# Nanobody edits against an HTH deoR-type domain-containing protein

Target, an HTH deoR-type domain-containing protein: MLAQERHRLILLELESKRQVTVVELKSLLQVSLDTVRRDLERLEREDKLQRVHGGAITKSEEISTNQAFFKRKLTQNEKKQELAKYAVELVQEYQAVSLNAGTTNIEVAKHLAARFDKLTVITNSLRIADILTSKPGFTVIIPGGYLNHEEFSLYGRSIEEEIMSFNSDLTFISINAISLEKGLTDFRQGEAGVINAMLKSAKQKIVVADSSKFETVSYLNICGLNQIDAVITDSYMDEELQVLYEQQNISIINASRM

Starting nanobody (the binder; each chain is numbered sequentially): QVQLAESGGGLVQAGGSLRLSCAASGRTDGLYLNGWFRQAPGKERDFVAGINRDSGRAYYADSVKGRFTITRDNYKNTLYLQMDSLKPEDTAVYYCKGVLTPPRTVIREPVWGQGTLVTVSS

Predicted complex (target, then binder):
Amino acid sequence: MLAQERHRLILLELESKRQVTVVELKSLLQVSLDTVRRDLERLEREDKLQRVHGGAITKSEEISTNQAFFKRKLTQNEKKQELAKYAVELVQEYQAVSLNAGTTNIEVAKHLAARFDKLTVITNSLRIADILTSKPGFTVIIPGGYLNHEEFSLYGRSIEEEIMSFNSDLTFISINAISLEKGLTDFRQGEAGVINAMLKSAKQKIVVADSSKFETVSYLNICGLNQIDAVITDSYMDEELQVLYEQQNISIINASRM
Amino acid sequence: QVQLAESGGGLVQAGGSLRLSCAASGRTDGLYLNGWFRQAPGKERDFVAGINRDSGRAYYADSVKGRFTITRDNYKNTLYLQMDSLKPEDTAVYYCKGVLTPPRTVIREPVWGQGTLVTVSS
């Protein structure tokens, strides 16, 4: 396949999906990962896409409102895969689990789908709901509300009330930032209410956050660290920071806890 | 029914040394002794020293770095705090802390000792 044809197929796939990974393109194009990476480098130089870690995202103006979401989905993806493996080890068949919207929880949902036959899943994420359509044995509850177009998520008072009507065994909370001083913070309008409803209605209150999220602050306050039981993260979390979080009675779960 | 008992406190002159010990008794399954705290009169309880559960590396409050050493004896399930070059500002009740994690849950239960008084005179 000529490079010109490969580039055309890459741009068509990106236009359809808004983002692509190098592994997906390797499968589509039937070439080496090195060839895919060189193709993406060339297309980025020609200003036809934006490279991110592990893939590329579109530069189209009409999808620019979603560009931050797709960039986050690819950013730190290996770390998200690592922590998703730890998350599914906490879950058992037939349990009820809530997952708020977030790119980290997309990876958790994929791992839950691969690991279990029967779960109840409550989510405000259209992306997570779509992934779980492949699991007819799962009961998937998608409370209705207002759409956040940029995040592919639902929000509003009605969603919060419906979430509060359930009792879940676990919740996995995807957030933008976590710090000792400010607790959980985020930038997504409407997500604070969903997160707080999921935390209040779960027996085990678990945050899923890669190590890059620690000691960062976004402008929306969500809740203090006293509202959570554990954080699942990757093996790159700073060791002193882990001690400080544990002194606030928060369990830190990473590879060394396996 | 887990209990933590601190020992080794007392009165000491500035510049002196003390060694605190913390022993766990009762049902210790799932217990991890993770740190020392202190509470001076009229103040809140402050972190002094802790041990990372996984690496075993010790971390200290800035006020005690270089003077205090935390160690854990895994064989005896005992936590120690060696306090050297003591200052009057170190006068406080010292508490041992552990965390009890029941099976198949991430919910953690903090466990505190009764405390041991350390008084450093000038």
């Amino acid at each position: 396949m000529l490079a010109q044809e490969r580039h055309r197929l890459i741009l068509l796939e990106l236009e359809s999906k808004r983002q692509v990974t190098v592994v997906e393109l390797k499968s589509l194009l039937q070439v080496s990962l090195d060839t895919v990476r060189r193709d993406l480098e060339r297309l980025e130089r020609e200003d036809k896409l934006q490279r991110v870690h592990g893939g590329a995202i579109t530069k189209s103006e009409e999808i620019s409102t979603n560009q931050a979401f797709f960039k986050r989905k690819l950013t730190q993806n290996e770390k998200k895969q690592e922590l998703a493996k730890y998350a599914v080890e906490l879950v058992q068949e037939y349990q009820a689990v809530s997952l708020n919207a977030g790119t980290t929880n997309i990876e958790v949902a994929k791992h839950l789908a691969a690991r279990f036959d029967k779960l109840t899943v409550i989510t405000n994420s259209l992306r997570i709901a779509d992934i779980l359509t492949s699991k007819p044995g799962f009961t998937v509850i998608i409370p209705g509300g207002y759409l956040n177009h940029e995040e592919f998520s639902l929000y509003g008072r009605s969603i919060e009330e419906e979430i509060m009507s359930f009792n879940s065994d676990l919740t996995f909370i995807s957030i933008n930032a976590i710090s000792l001083e400010k607790g959980l913070t985020d930038f997504r309008q409407g997500e604070a209410g969903v997160i707080n409803a999921m935390l209040k209605s779960a027996k085990q209150k678990i945050v899923v956050a890669d190590s890059s999220k620690f000691e960062t602050v976004s402008y929306l306050n969500i809740c203090g660290l006293n509202q959570i039981d554990a954080v699942i993260t990757d093996s790159y979390m700073d060791e002193e920071l882990q001690v400080l979080y544990e002194q606030q009675n928060i369990s830190i779960i990473n590879a060394s806890r396996m | 029914q887990v209990q933590l008992a601190e020992s080794g406190g007392g009165l000491v002159q500035a510049g002196g040394s003390l060694r605190l010990s913390c022993a766990a008794s009762g049902r210790t399954d799932g217990l991890y002794l993770n740190g020392w705290f202190r509470q001076a009169p009229g103040k809140e309880r402050d972190f002094v020293a802790g041990i990372n559960r996984d690496s075993g590396r010790a971390y200290y409050a800035d006020s005690v770095k270089g003077r205090f050493t935390i160690t854990r004896d895994n064989y005896k399930n005992t936590l120690y705090l060696q306090m050297d070059s003591l200052k009057p500002e170190d006068t406080a009740v010292y508490y041992c802390k552990g965390v009890l994690t029941p099976p198949r849950t991430v919910i953690r239960e903090p466990v505190w000792g009764q405390g041991t008084l350390v008084t450093v005179s000038s």

All structures and effects on binding reported here were computed with a predictive model, and none was measured.

Candidate 1. The binder edits Asp54Thr, Arg57Leu, Lys97Arg and Arg108Lys were together predicted to weaken binding greatly relative to the starting design, which remained the baseline. In CDR2, Asp54 had hydrogen-bonded to target Gln242, and Arg57 had formed a salt bridge with target Glu239 that leucine cannot make. In CDR3, Lys97 had hydrogen-bonded to target Gln247 and Asn249, and Arg108 to the backbone of target Ile250. The model could not place this candidate reliably, leaving its new contacts unknown.

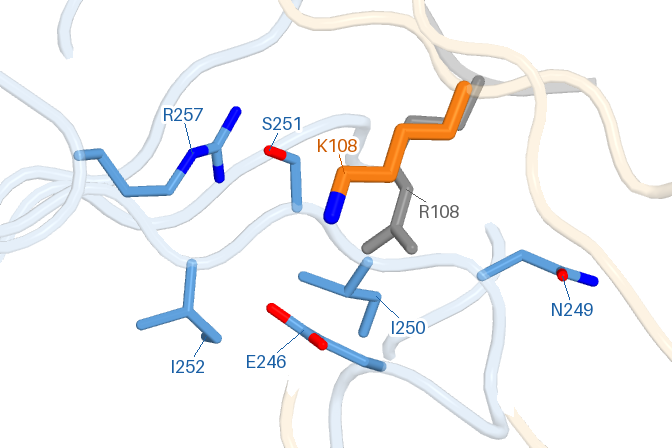
Arg108Lys, overlaid on the baseline pose near target Glu246, Ile250 and Ser251, with the old side chain gray, the new one orange and target residues blue. Here and below, any dashes link polar atoms that lie close in one sampled model; a bond that most other predictions lack is treated as absent in the text.

Candidate 2. With Arg53Tyr, Arg104Met, Thr105Ser and Arg108Pro, predicted binding was sharply reduced, and the baseline was kept. The edits removed a like-charge pairing of Arg53 with target Arg257, but also replaced Thr105, which had hydrogen-bonded to target Gln204, and Arg108, which had rested against target Glu246 and Ser251. Proline may have constrained CDR3 unfavorably, although no dependable pose emerged and no edit was isolated.

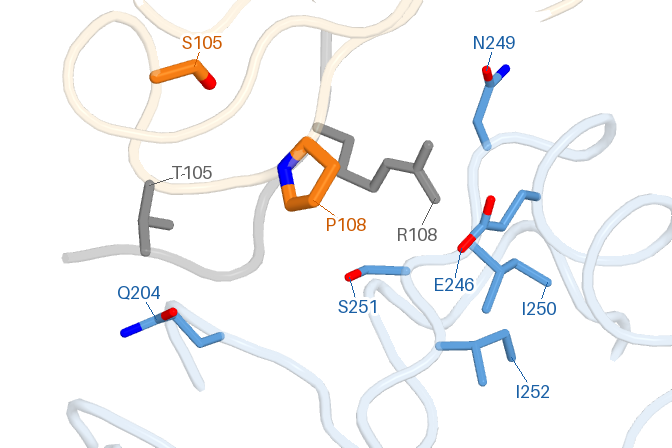
Arg108Pro and Thr105Ser, overlaid on the baseline pose near target Gln204, Glu246 and Ser251.

Candidate 3. Ser55Thr and Pro110Leu made the nanobody much less likely to bind, by the model, and were dropped. Ser55 had hydrogen-bonded to target Glu239, and Pro110 had lain against target Asn249. The new binding geometry was uncertain. Since threonine retains a hydroxyl, loss of the proline's hold on the CDR3 backbone was a plausible but unproven cause.

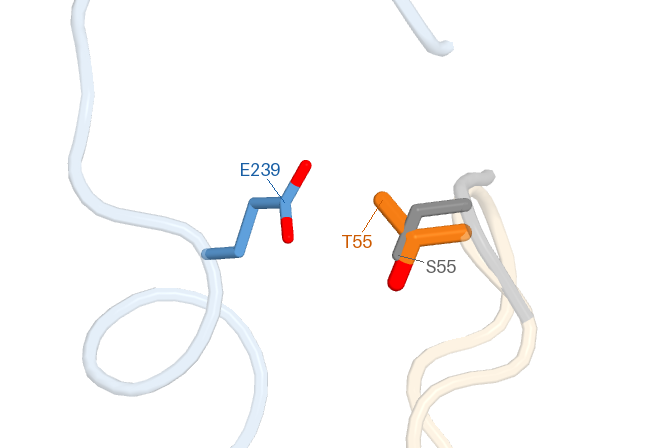
Ser55Thr beside target Glu239.

Candidate 4. Gly50Gln alone was predicted to weaken binding severely and was not retained. This CDR2 glycine had only grazed Val243 and Gln247 on a target helix. No reliable complex was obtained with glutamine, suggesting that there was little room for a side chain where the nanobody met the helix.

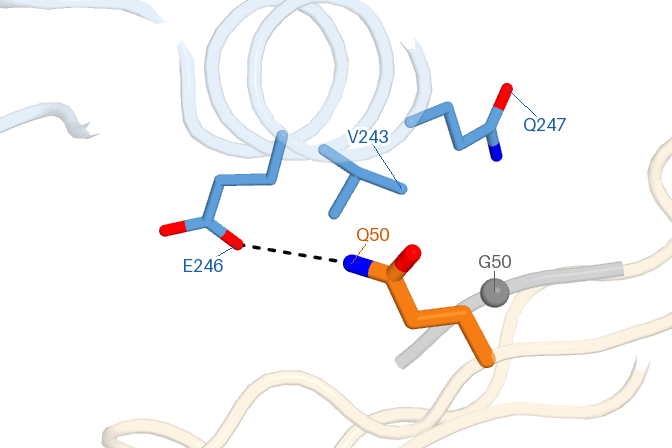
Gly50Gln near target Val243, Glu246 and Gln247.

Candidate 5. Val106Tyr greatly reduced predicted binding, so valine stayed. From CDR3, Val106 had nestled among target Leu90, Gln204, Ile206 and Ala230, with its backbone hydrogen-bonded to Gln204. The tyrosine variant could not be positioned with confidence. A large ring with a polar tip probably fitted this mostly nonpolar patch poorly.

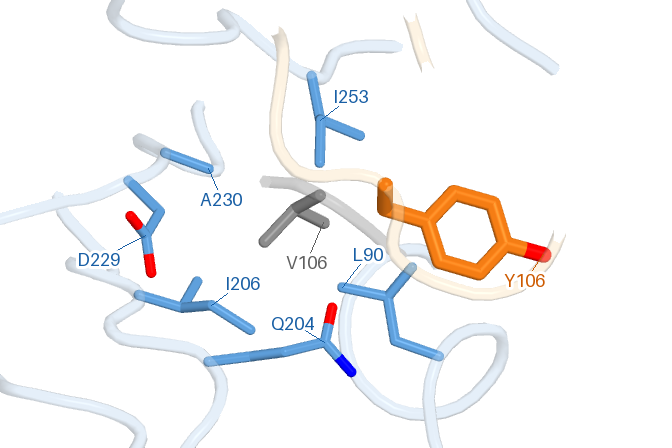
Val106Tyr, overlaid on the baseline pose among target Leu90, Gln204, Ile206 and Ala230.

Candidate 6. For Thr105Val with Ile107Tyr, the model indicated that binding was far less likely, and the baseline stood. Both original residues had engaged target Gln204, Thr105 through a hydrogen bond and Ile107 through packing. Valine lacks threonine's hydroxyl and tyrosine adds bulk, so either could have disturbed this segment, but the pose was too uncertain to tell.

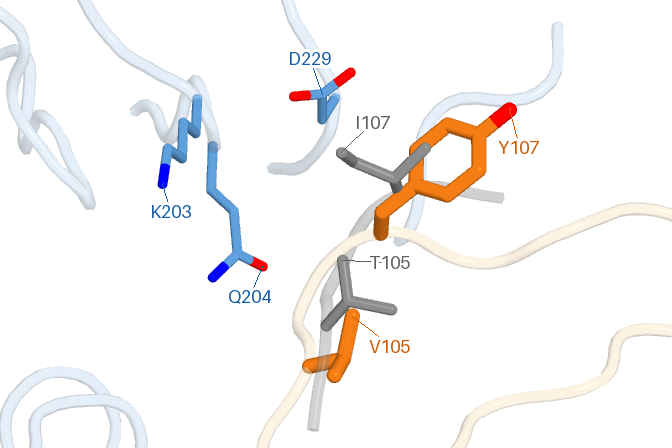
Ile107Tyr and Thr105Val near target Lys203, Gln204 and Asp229.

Candidate 7. Predicted binding was probably reduced by Asp54Thr and Pro110Thr, which were not adopted. Asp54 had hydrogen-bonded to target Gln242 and lain against target Arg257, while Pro110 had touched target Asn249. Threonine gave up a negative charge beside the arginine at one site and a rigid ring at the other. No trustworthy pose showed whether either mattered.

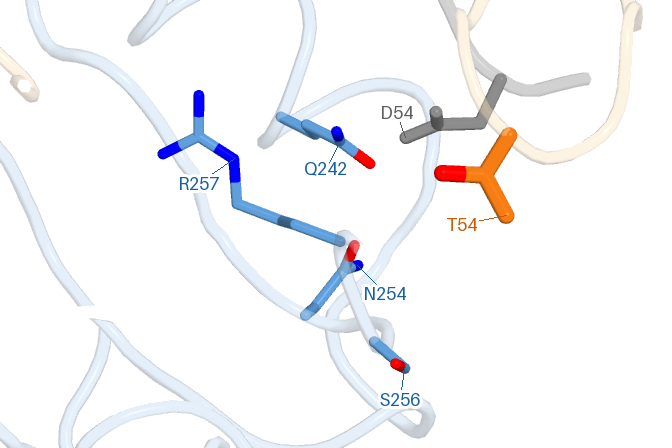
Asp54Thr near target Gln242 and Arg257.

Candidate 8. Asn52Ser, Arg53Met, Arg108Pro and Pro110Val were jointly predicted to weaken binding by a wide margin and were discarded. Asn52 had hydrogen-bonded to target Gln242 and the Glu239 backbone, a reach that the shorter serine might lack. The CDR3 edits in effect moved a proline within the segment facing target Asn249 to Ser251. Without a settled pose, the effects on the two loops could not be separated.

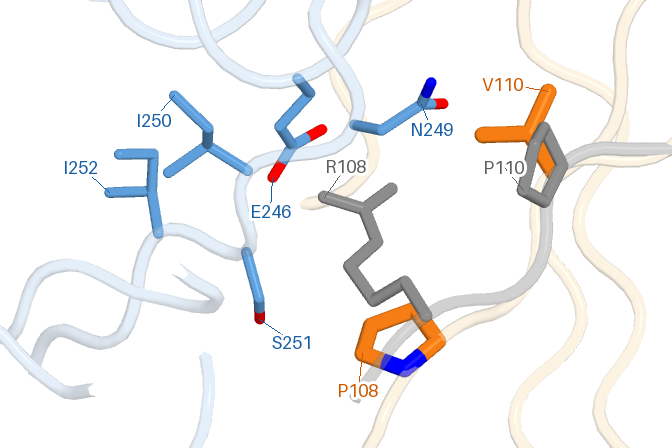
Arg108Pro and Pro110Val, overlaid on the baseline pose near target Asn249, Ile250 and Ser251.

Candidate 9. The single edit Tyr59His reduced predicted binding, and tyrosine was kept. This CDR2 residue had covered target Glu239, Glu240 and Val243 and hydrogen-bonded to Glu239. The histidine variant's placement was unreliable, but its smaller, more polar ring presumably covered the helix less well.

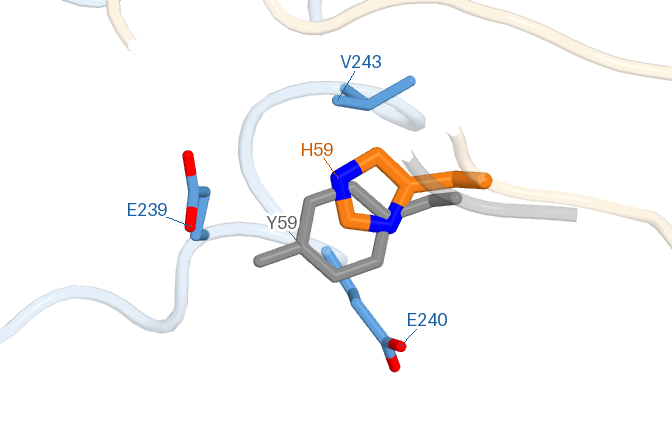
Tyr59His beside target Glu239, Glu240 and Val243.

Candidate 10. With Thr105Phe and Ile107Lys, the nanobody was less likely to bind, by the model, and the baseline was unchanged. An aromatic ring replaced the threonine that had hydrogen-bonded to target Gln204, and a flexible, charged chain replaced the isoleucine packed against it. The new contacts were unresolved. Together with candidate 6, this suggested that the flanks of binder Val106 were sensitive to change.

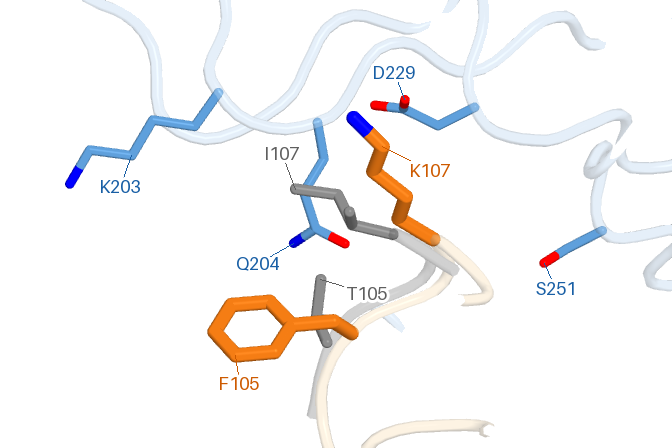
Ile107Lys and Thr105Phe near target Lys203, Gln204 and Asp229.

Candidate 11. Arg108Leu was predicted to strengthen binding greatly and became the baseline. Arginine had lain against target Glu246 and Ser251 and hydrogen-bonded to the Ile250 backbone, whereas leucine packed against Asn249 and Ser251. Binder Ile107 lost contact with target Gln204, but Val106 reached target Ile253 and framework Phe47 met target Val243. A compact aliphatic side chain apparently let CDR3 seat better, outweighing the lost hydrogen bond. The lysine and proline tried here earlier offered, respectively, a long charged chain and a constrained backbone, though neither was tested alone.

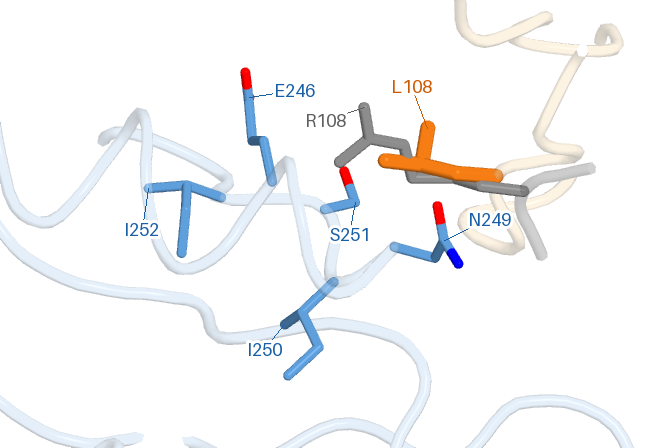
Arg108Leu near target Glu246, Asn249, Ile250 and Ser251.

Candidate 12. Adding Asn52Ser, Arg53Leu, Arg57Tyr and Val99Ala improved predicted binding, and all were carried forward. In the baseline from candidate 11, Arg53 and Arg57 had formed salt bridges with target Glu246 and Glu239, respectively. Leu53 instead packed on Glu246 and hydrogen-bonded to it through its own backbone, while Tyr57 lay across Glu239 and Glu240 and hydrogen-bonded to the latter. Ser52 gave up the asparagine's hydrogen bonds, and Ala99 had no consistent target contact. Binder Ser55 and Tyr59 lost their hydrogen bonds to Glu239, but Tyr59 reached target Leu244. Binder Asp54 gained a hydrogen bond to target Gln242 while nearing the like-charged Glu246. Covering the helix may have been worth more than exposed salt bridges, although no single edit could be credited.

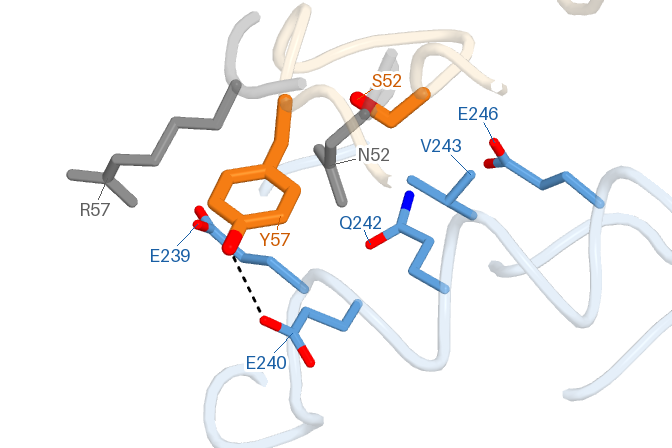
Asn52Ser and Arg57Tyr along target Glu239, Glu240, Gln242, Val243 and Glu246.

Candidate 13. Leu31Phe, in CDR1, left the nanobody far less likely to bind, by the model, and was rejected. Neither side chain made lasting contact with the target, so the contacts did not explain the result. An indirect effect on loop shape was possible.

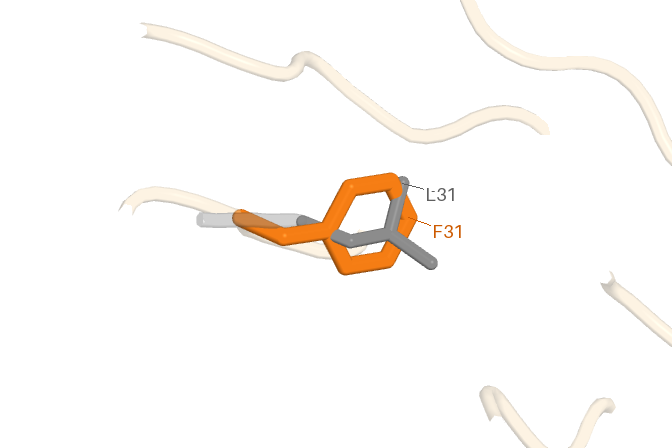
Leu31Phe, with no target residue close enough to be drawn.

Candidate 14. Predicted binding was heavily reduced by Asp54Asn, Thr105Gly, Ile107Ala and Pro110Ile, and none was kept. Asparagine removed the charge of Asp54, which had sat near both Glu246 and Arg257 of the target. The CDR3 edits trimmed both neighbors of binder Val106, including the isoleucine now resting on target Asp229, and removed the proline beside target Asn249. The loop may have become too flexible, but no credible pose was available to confirm this.

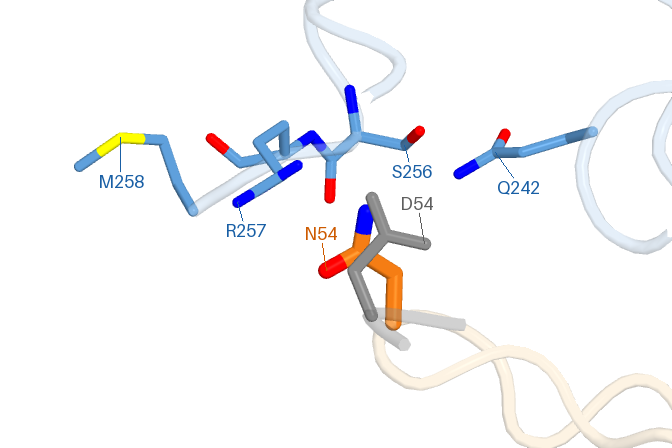
Asp54Asn, overlaid on the baseline pose near target Gln242 and Arg257.

Candidate 15. Tyr32Lys and Arg104Gly were predicted to strengthen binding and were incorporated into the baseline. Position 32, in CDR1, made no persistent target contact before or after. In CDR3, Arg104 had merely brushed target Gln92 and Gln204, and glycine brushed only Gln204. These contacts did not account for the gain. Glycine may have eased the turn leading into binder Val106, but its effect was not separated from that of the lysine.

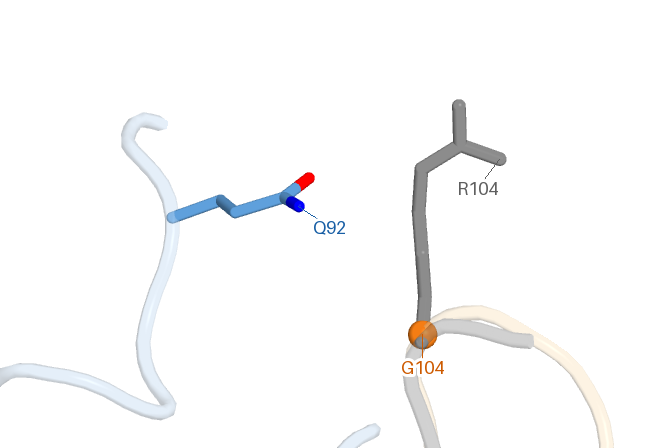
Arg104Gly near target Gln92.

Candidate 16. By the model, Ile51Leu, Ser55Arg, Tyr57Lys and Pro110Val made binding less likely, and the baseline was retained. Arg55 formed a new salt bridge with target Glu239, and binder Lys97 regained hydrogen bonds to target Gln247. Lys57, however, only skimmed the surface where tyrosine had covered Glu239 and Glu240 and hydrogen-bonded to Glu240. Leu51 and Val110 kept their predecessors' contacts. Loss of the aromatic ring was a plausible cause, consistent with candidate 12.

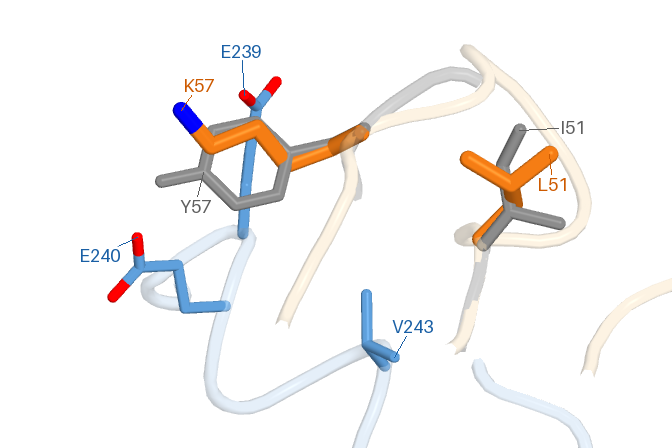
Tyr57Lys and Ile51Leu near target Glu239, Glu240 and Val243.

Candidate 17. Asn34Phe, Gly50His, Asp54Trp and Pro110Asn were predicted to weaken binding greatly and were not adopted. His50 pressed against target Val243, Glu246 and Gln247 and hydrogen-bonded to Glu246. Trp54 stayed against target Arg257, and Asn110 hydrogen-bonded to target Asn249. However, position 34 lost its backbone hydrogen bond to Gln247, and framework Phe37 lost contact with the same residue. Binder Lys97 and Thr105 also disengaged from target Asn249 and Gln204, respectively. As in candidate 4, bulk at position 50 may have displaced the helix from the nanobody, though the other edits could have contributed.

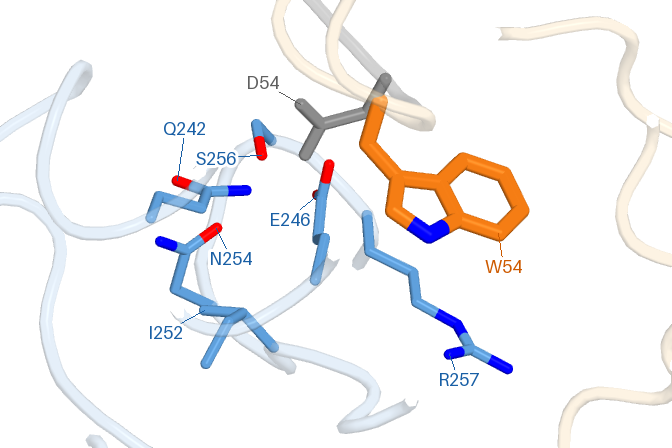
Asp54Trp near target Gln242, Glu246 and Arg257.

Candidate 15 was the best design overall, with a confidently modelled interface and predicted binding far stronger than at the start. It carried Tyr32Lys, Asn52Ser, Arg53Leu, Arg57Tyr, Val99Ala, Arg104Gly and Arg108Leu.

Final sequence: QVQLAESGGGLVQAGGSLRLSCAASGRTDGLKLNGWFRQAPGKERDFVAGISLDSGYAYYADSVKGRFTITRDNYKNTLYLQMDSLKPEDTAVYYCKGALTPPGTVILEPVWGQGTLVTVSS

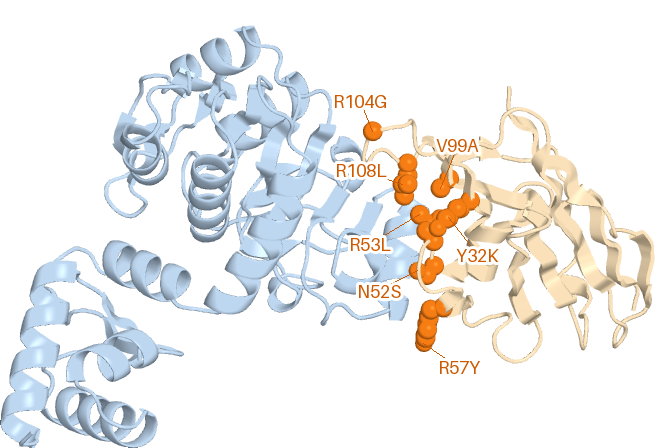
The final complex, with the target pale blue, the binder pale orange and side chains that differ from the start shown as orange spheres.

The predictions favored a binder that covered two neighboring target surfaces. On the helix from Glu239 to Gln247, they favored aromatic and aliphatic coverage despite its acidic residues: binder Tyr57 over Glu239 and Glu240, Tyr59 over Glu240, Val243 and Leu244, and Leu53 against Glu246. Target Gln247 was held by binder Phe37, Phe47 and the Asn34 backbone, with glycine at position 50 leaving room. Binder Asp54 remained against target Arg257, although its role was never isolated.

On the adjoining strands and loops, the predictions favored compact nonpolar side chains in CDR3. Val106 filled the patch formed by target Leu90, Gln204, Ile206, Ala230 and Ile253, flanked by Thr105 and Ile107. Leu108, the clearest single gain, lay along target Asn249 to Ser251, with binder Pro110 and a hydrogen bond from Lys97 also engaging Asn249.

The predictions disfavored added bulk at binder positions 31, 50 and 106, histidine at 59 and arginine at 108. On the weaker evidence of combined edits, they also argued against replacing Thr105, Ile107 or Pro110, and against trading the ring at position 57 for extra positive charge facing the helix.